The target was a response regulator from Alphaproteobacteria.

Target sequence: MGNQNKILLVEDDAIIAMDLEMSLSDLGWEVMGPAPTADQAFDLIKSGLPDVAILDFNIRGGTSEQLAIALMEASVPVLFLSGDSSATDIDSLKECRVLAKPVSMDMISAALTEALGTLS

Starting nanobody, numbered sequentially along the chain: QVQLQESGGGLVQAGGSLRLSCAASGNIFSRYAAGWYRQAPGKEREFVAAINRGDGTNYADSVKGRFTISRDNAKNTVYLQMNSLKPEDTAVYYCASSFPSYWGQGTQVTVSS

Predicted complex (target, then binder):
Amino acid sequence: MGNQNKILLVEDDAIIAMDLEMSLSDLGWEVMGPAPTADQAFDLIKSGLPDVAILDFNIRGGTSEQLAIALMEASVPVLFLSGDSSATDIDSLKECRVLAKPVSMDMISAALTEALGTLS
Amino acid sequence: QVQLQESGGGLVQAGGSLRLSCAASGNIFSRYAAGWYRQAPGKEREFVAAINRGDGTNYADSVKGRFTISRDNAKNTVYLQMNSLKPEDTAVYYCASSFPSYWGQGTQVTVSS
């Protein structure tokens, strides 16, 4: 069985995006992105859905709200990185795990491990 | 309690060079990405350059070919070599790290025409 773990990364902070991309690749993920805007992320998923997504909620040009809704409707788990807790009060997104910025890679790695559903 | 300290800023003529340094109080640059932002008076802070733990680099278009980011993990230090400086490079330069998100206090770079 081919088990390709694809992860969509949407983050407009270039230092954070670069670090996340490398760390996710080191953990064995195929990184889609990093995409600095929701429009670029939508373009990426036209060719195929990721297995999980990490989204910054506030991004250049707006928010990732519509992208997150589309991903969840396609059964793709979404992990938010947020610097503003009020941005996570949207009812349709309440079940998404939210990690407040600033985040550590340990926190992100733990959240991804939980999304895989293999460790307890 | 990691702290970042920038140094190497100053006044320089257009066309000149400066090297900025960012020293960390702990061993973070071998494990996390680090880089530089800058903020000119009356402008929003903008990305300049970043380097990850595998020495992959990324640069803003406005500085490509003129600036080089590097690091020395033994000294817990990241460098920004700035060549062919222009007056529009005048700004406060901030060192930053990705995880945890630490920021320095900034160092002034002034490029006179």

All structures and effects on binding described here were computed rather than measured, and reflect how a structure prediction model judged each interface.

The first candidate changed phenylalanine 99 to leucine and proline 100 to leucine, both in the nanobody's CDR3, and the predicted effect was positive. Phe99 had rested against the target's Ile16, Leu20 and Val103; Leu99 kept Ile16 and Leu20 and added Asp19. Pro100 had made no steady contact, whereas Leu100 grazed the target's Pro102. Elsewhere, the binder's Tyr32 settled against Asp19, and Ser98 moved its hydrogen bond from the target's Asp19 to Asp13. Leucine may fit this largely hydrophobic patch more easily than a ring, but neither mutation could be credited alone. Both went into the template, the design on which the next candidate was built.

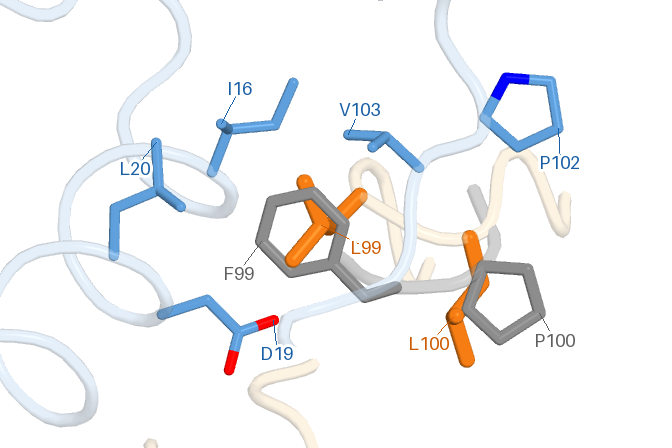
Phenylalanine 99 to leucine and proline 100 to leucine near target Ile16, Asp19, Leu20, Pro102 and Val103, with the old binder laid onto the new pose (old side chains gray, new ones orange, target residues blue). The close-ups each come from a single predicted structure, whose polar contacts are dashed; a bond that most other predictions lack is treated as absent in the text.

Changing serine 98 to tyrosine, also in CDR3, made the modelled interaction stronger. The serine had bonded to the target's Asp13 and lain against Ile15 and Ile16. Tyr98 instead hydrogen-bonded through its backbone to Asp19 and through its side chain to the backbone of the target's Met105. The binder's Ala33 and Ala50 also closed on the target's Met18, although Arg53 lost a hydrogen bond to Ser23. The long, hydroxyl-tipped side chain probably helped by tying the target's helix and its Met105 region to the same binder residue. Tyr98 was kept.

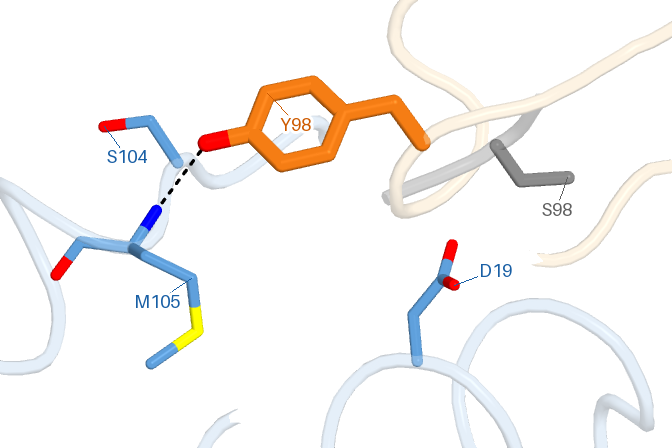
Serine 98 to tyrosine beside target Asp19, Ser104 and Met105, with the old binder laid onto the new pose.

With alanine 34 changed to proline in CDR1, the candidate was far inferior by the score. Ala34 had only brushed the target's Ile15, yet the variant could not be placed reliably on the target. Proline removes a backbone hydrogen-bond donor and restricts the chain, so it may have distorted the strand that holds the neighbouring Ala33 at the interface.

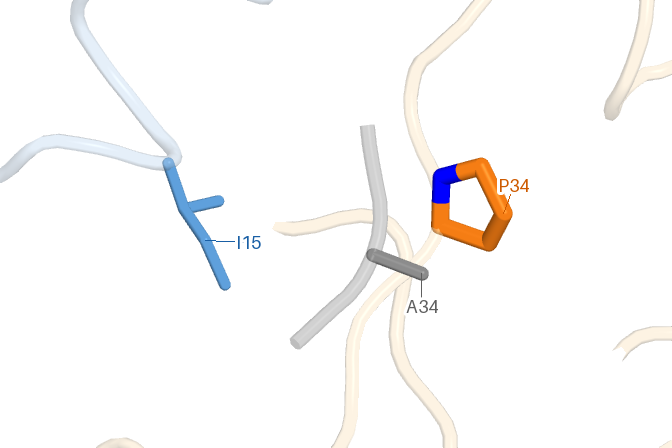
Alanine 34 to proline, shown with target Ile15.

Serine 101 to isoleucine, in CDR3, had a positive predicted effect. Where the serine had just reached the target's Pro102 and Val103, the isoleucine sat firmly against Pro102 and Ser104. A larger nonpolar side chain plausibly covered this target loop better, enough to offset the loss of contact between the binder's Asn52 and the target's Met22, and between Leu99 and Val103. Ile101 joined the template.

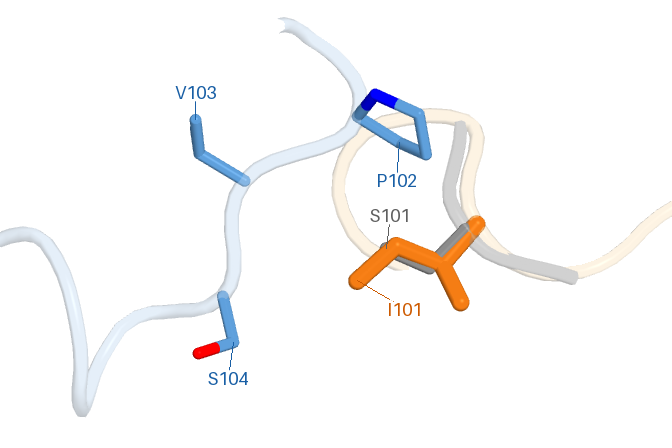
Serine 101 to isoleucine next to target Pro102, Val103 and Ser104.

The modelled interaction became much weaker when tyrosine 98 was changed to alanine. Ala98 still touched the target's Asp19, but the hydrogen bonds to Asp19 and Met105 were gone, and the binder's Ile101 came away from Pro102. A methyl group cannot span the distance to Met105, and without that tether CDR3 may have sat less securely.

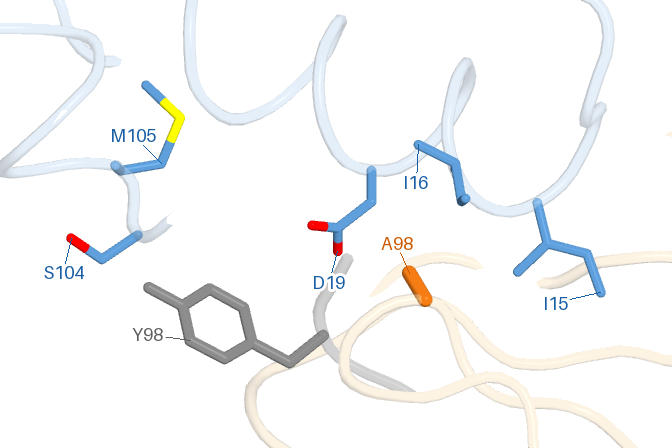
Tyrosine 98 to alanine among target Ile15, Ile16, Asp19, Ser104 and Met105.

Alanine 33 to phenylalanine, in CDR1, gave a strongly negative predicted effect. Ala33 had nestled against the target's Ile15 and Met18 while its backbone bonded to Asp19; with phenylalanine, no dependable complex emerged. A residue whose backbone lies that close to a helix probably has no room for a ring.

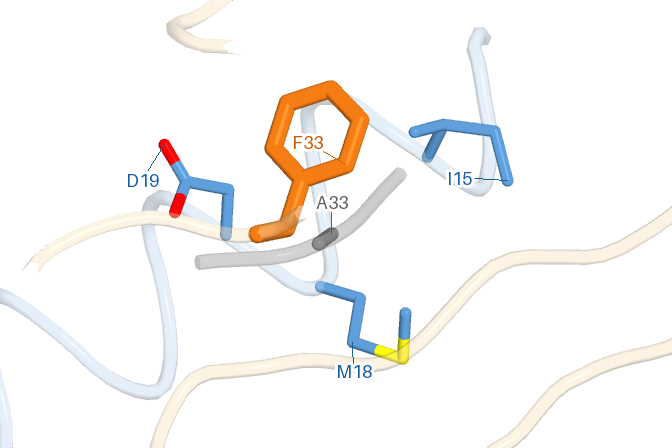
Alanine 33 to phenylalanine facing target Ile15, Met18 and Asp19.

A candidate with leucine 99 changed to histidine was greatly inferior by the score. In the template, Leu99 lay among the target's Ile16, Asp19, Leu20, Ser104 and Met105 and made a backbone hydrogen bond to Asp19. His99 retained only a contact with Asp19, and the neighbouring Tyr98 lost its hydrogen bonds. The polar imidazole was presumably a poor match for a hollow lined mainly with nonpolar side chains.

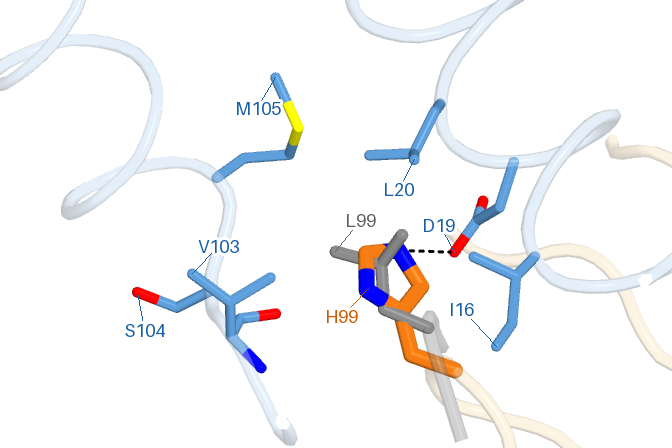
Leucine 99 to histidine with target Ile16, Asp19, Leu20, Val103, Ser104 and Met105.

Replacing serine 97 with asparagine in CDR3 made the modelled interaction far weaker. Ser97 had been only marginally in touch with the target's Ile15 and Asp19, and the variant had no trustworthy binding geometry. Such light contacts did not explain the loss, though a larger side chain may have crowded the base of the loop.

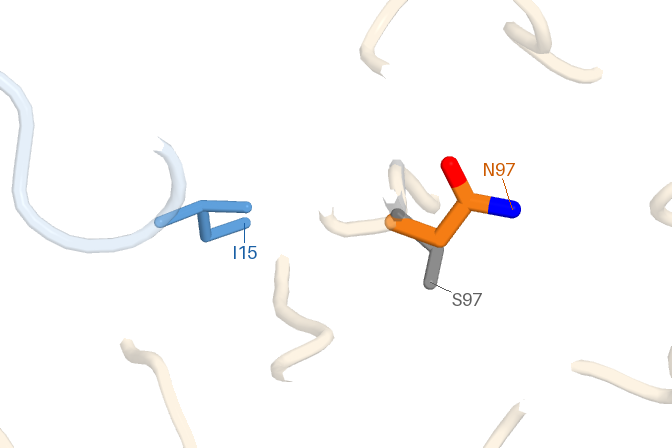
Serine 97 to asparagine near target Ile15, with the variant laid onto the earlier design's pose.

For arginine 53 to serine, in CDR2, the predicted effect was negative. Arg53 had lain along the target's Met22 and formed a salt bridge with Asp26. Ser53 hardly reached Met22 and offered no charge to Asp26, and the binder's Ile101 also lost Pro102. Arginine seemed to suit this end of the helix because it provides both a nonpolar stalk and a positive tip.

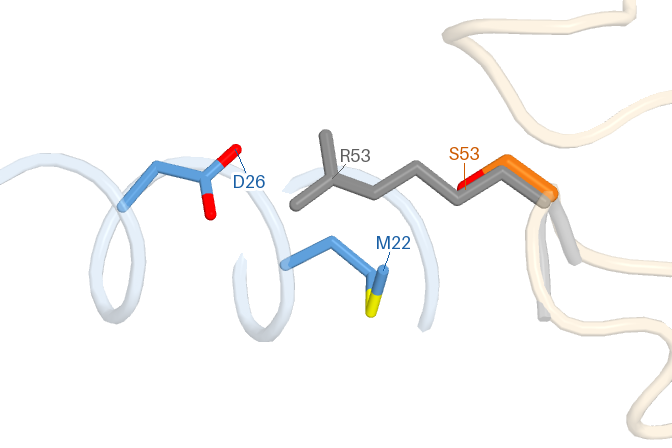
Arginine 53 to serine opposite target Met22 and Asp26.

Arginine 53 to tryptophan together with asparagine 58 to valine, both in CDR2, proved inferior by the score. Trp53 covered the target's Met18 and Met22, and Val58 added Met18 to the Ala14 contact that asparagine had made. However, the salt bridge to Asp26 disappeared, as did the binder's Ala50 contact with Met18 and the Tyr98 bond to Met105. Extra hydrophobic contact apparently did not repay these losses, although the effects of the two mutations could not be separated.

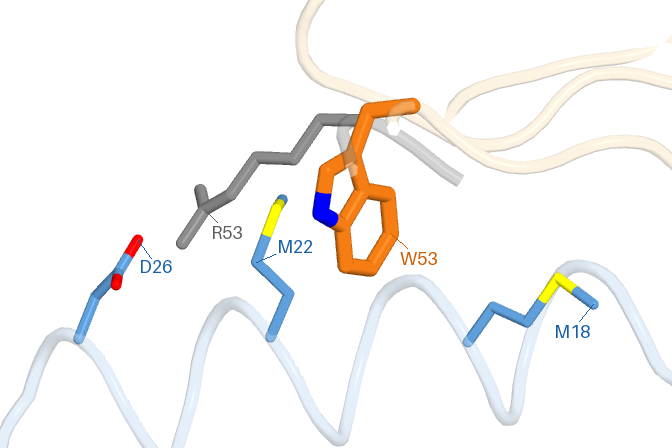
Arginine 53 to tryptophan with target Met18, Met22 and Asp26.

Mutating alanine 96 to isoleucine, at the start of CDR3, had a large negative predicted effect. Ala96 had only skimmed the target's Ile15, and the isoleucine variant found no convincing position on the target. A bulky, branched side chain may have obstructed Ile15 or shifted the loop.

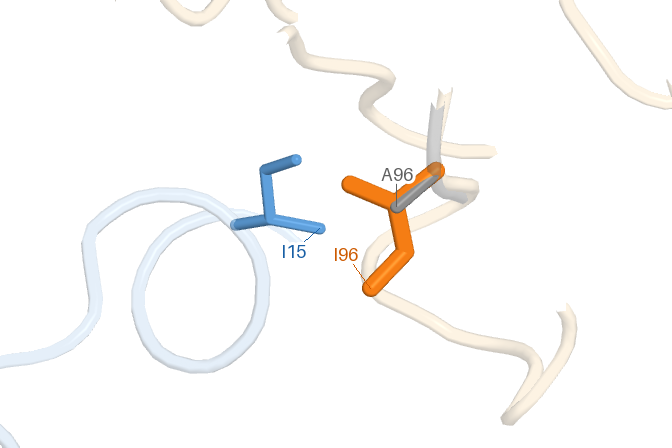
Alanine 96 to isoleucine near target Ile15, with the variant laid onto the earlier design's pose.

Returning leucine 100 to proline and isoleucine 101 to serine left the modelled interaction much weaker. In the template, Leu100 had come to lie against the target's Ile15 and Ile16, while Ile101 covered Pro102 and Ser104. With the starting residues restored, the complex could no longer be modelled with confidence. This suggested that the remodelled CDR3 relied on its hydrophobic stretch, without showing how much of the loss belonged to each position.

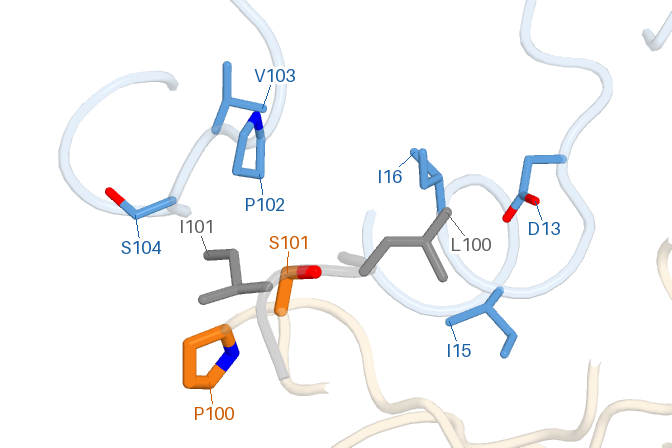
Leucine 100 to proline and isoleucine 101 to serine near target Asp13, Ile15, Ile16, Pro102, Val103 and Ser104, with the variant laid onto the earlier design's pose.

Asparagine 52 to valine, in CDR2, produced a candidate inferior by the score. Asn52 had touched the target's Met18, and Val52 reached both Met18 and Met22, but the binder's Ala50 lost Met18. Valine is a chemically reasonable partner for methionines, and this exchange of contacts did not clearly account for the result.

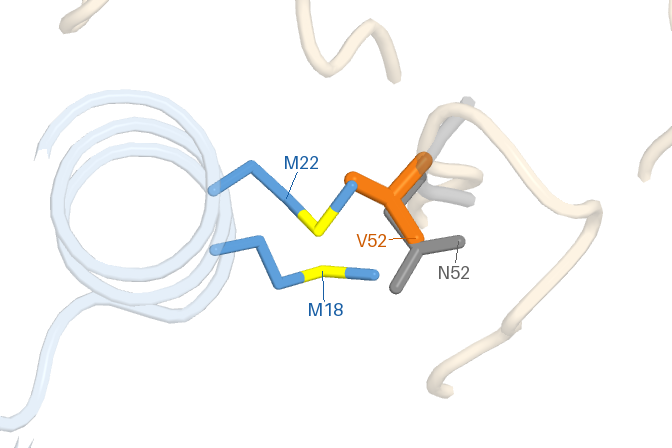
Asparagine 52 to valine beside target Met18 and Met22.

The predicted effect of tyrosine 32 to leucine, in CDR1, was sharply negative. Tyr32 had leaned on the target's Asp19, which Leu32 scarcely reached, and no other contact changed. The broad ring may have shielded the aspartate where it bonded to the binder's backbone, something a shorter aliphatic side chain would do less well.

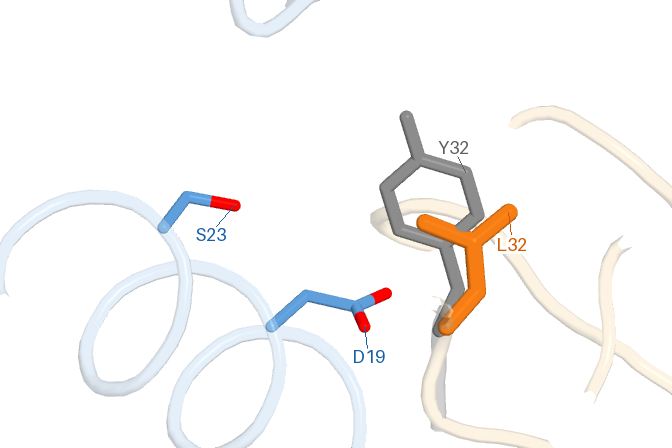
Tyrosine 32 to leucine near target Asp19 and Ser23.

When tyrosine 98 was changed to methionine, the modelled interaction got far weaker. Met98 preserved the backbone hydrogen bond to the target's Asp19 but lost the bond to Met105. Taken with the alanine variant, this implied that neither side-chain length nor the Asp19 bond was sufficient, and that the ring with its hydroxyl was what suited the site.

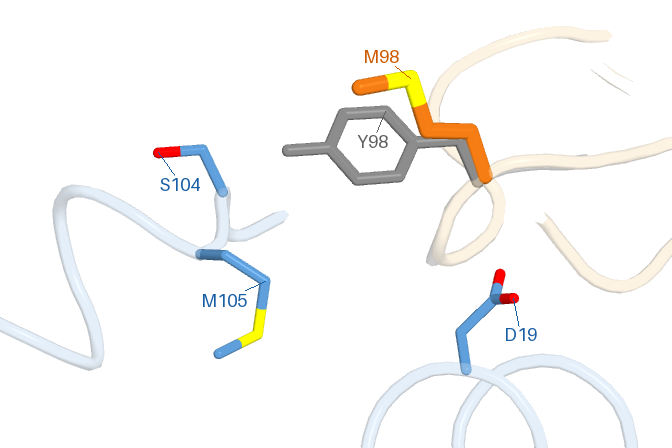
Tyrosine 98 to methionine with target Asp19, Ser104 and Met105.

Combining serine 97 to aspartate with leucine 99 to phenylalanine gave a candidate far inferior by the score. No reliable arrangement replaced the light contacts of Ser97 or the extensive ones of Leu99. Asp97 would bring a negative charge near the target's Asp19, and Phe99 might no longer fit beside Tyr98. Phenylalanine had been accommodated in the starting design, however, and the blame could not be assigned to either mutation.

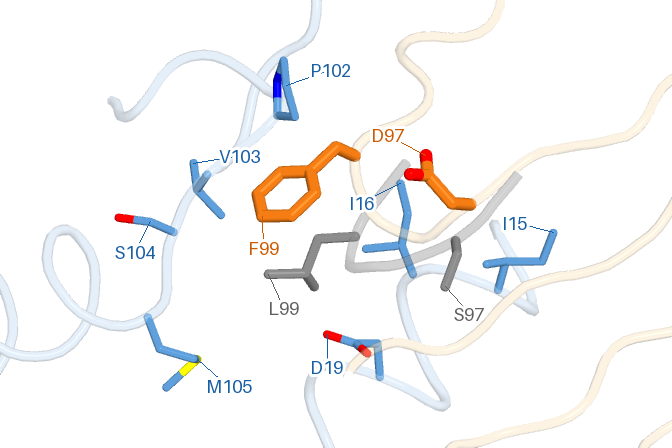
Serine 97 to aspartate and leucine 99 to phenylalanine among target Ile15, Ile16, Asp19, Pro102, Val103, Ser104 and Met105.

Leucine 99 to valine weakened the modelled interaction greatly. Val99 kept the target's Ile16, Asp19 and Leu20, along with the backbone hydrogen bond, but fell short of Ser104 and Met105. The binder's Tyr98 lost its bond to Met105 too. Hydrophobicity alone was therefore probably not enough here, and leucine's extra reach appeared to matter.

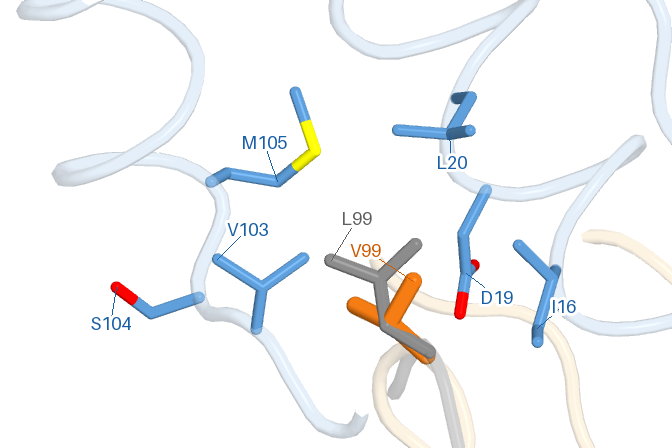
Leucine 99 to valine with target Ile16, Asp19, Leu20, Val103, Ser104 and Met105.

Tyrosine 32 to glutamate had a heavily negative predicted effect. The ring's contact with the target's Asp19 gave way to a carboxylate close to that same acidic residue. The binder's Asn52 gained Met22, while Ile101 lost Pro102. Charge repulsion likely contributed, but since neutral leucine had also fared badly, losing the ring may have been damaging in itself.

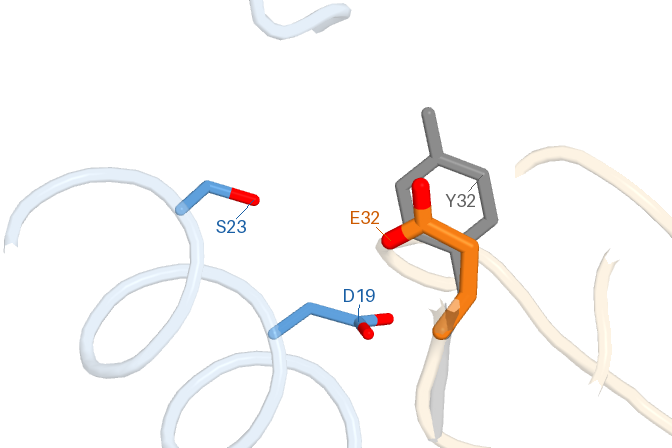
Tyrosine 32 to glutamate near target Asp19 and Ser23.

With alanine 33 changed to histidine, the modelled interaction was much weaker. The snug fit against the target's Ile15 and Met18 and the backbone bond to Asp19 were replaced by no credible binding mode. A polar ring was tolerated no better than phenylalanine, which pointed to size as the likely constraint.

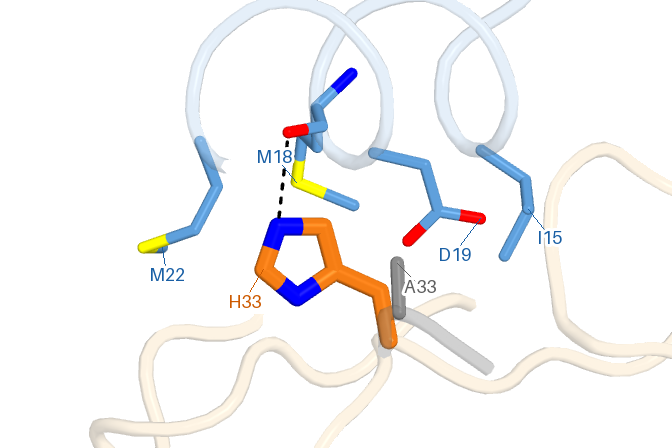
Alanine 33 to histidine facing target Ile15, Met18, Asp19 and Met22.

The best design overall was the template carrying serine 98 to tyrosine, phenylalanine 99 to leucine, proline 100 to leucine and serine 101 to isoleucine. It was far superior to the starting nanobody by the score, although its interface was predicted with only moderate confidence.

Final sequence: QVQLQESGGGLVQAGGSLRLSCAASGNIFSRYAAGWYRQAPGKEREFVAAINRGDGTNYADSVKGRFTISRDNAKNTVYLQMNSLKPEDTAVYYCASYLLIYWGQGTQVTVSS

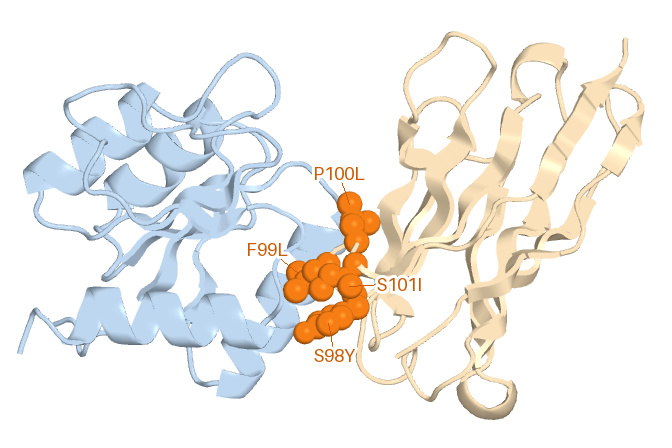
The whole final complex, with the target pale blue, the binder pale orange and the side chains that differ from the start as orange spheres.

The predictions favored a binder that gripped both the target's helix from Ala14 to Asp26 and the nearby stretch from Pro102 to Met105. The target's Asp19 was central, taking backbone hydrogen bonds from the binder's Ala33, Tyr98 and Leu99, with the ring of Tyr32 alongside. In CDR3, the preference was for tyrosine at 98 to bond to the Met105 backbone, leucine at 99 to span from Ile16 and Leu20 to Met105, and sizeable aliphatic residues at 100 and 101 to cover Ile15, Ile16 and Pro102. In CDR2, the long, positive Arg53 suited Met22 and Asp26. The binder's Tyr37, Phe47 and Ala50 completed the surface around the target's Asp13, Ala14, Ile15 and Met18, but were never varied.

The predictions disfavored larger side chains at binder positions 33, 96 and 97, proline at 34, an acid near the target's Asp19, and shorter or polar replacements for Leu99. Added hydrophobic contact from CDR2 brought no predicted benefit either. What this target appeared to want was small residues where the binder came closest to the helix, and well-fitted larger ones where CDR3 reached across to the Met105 region.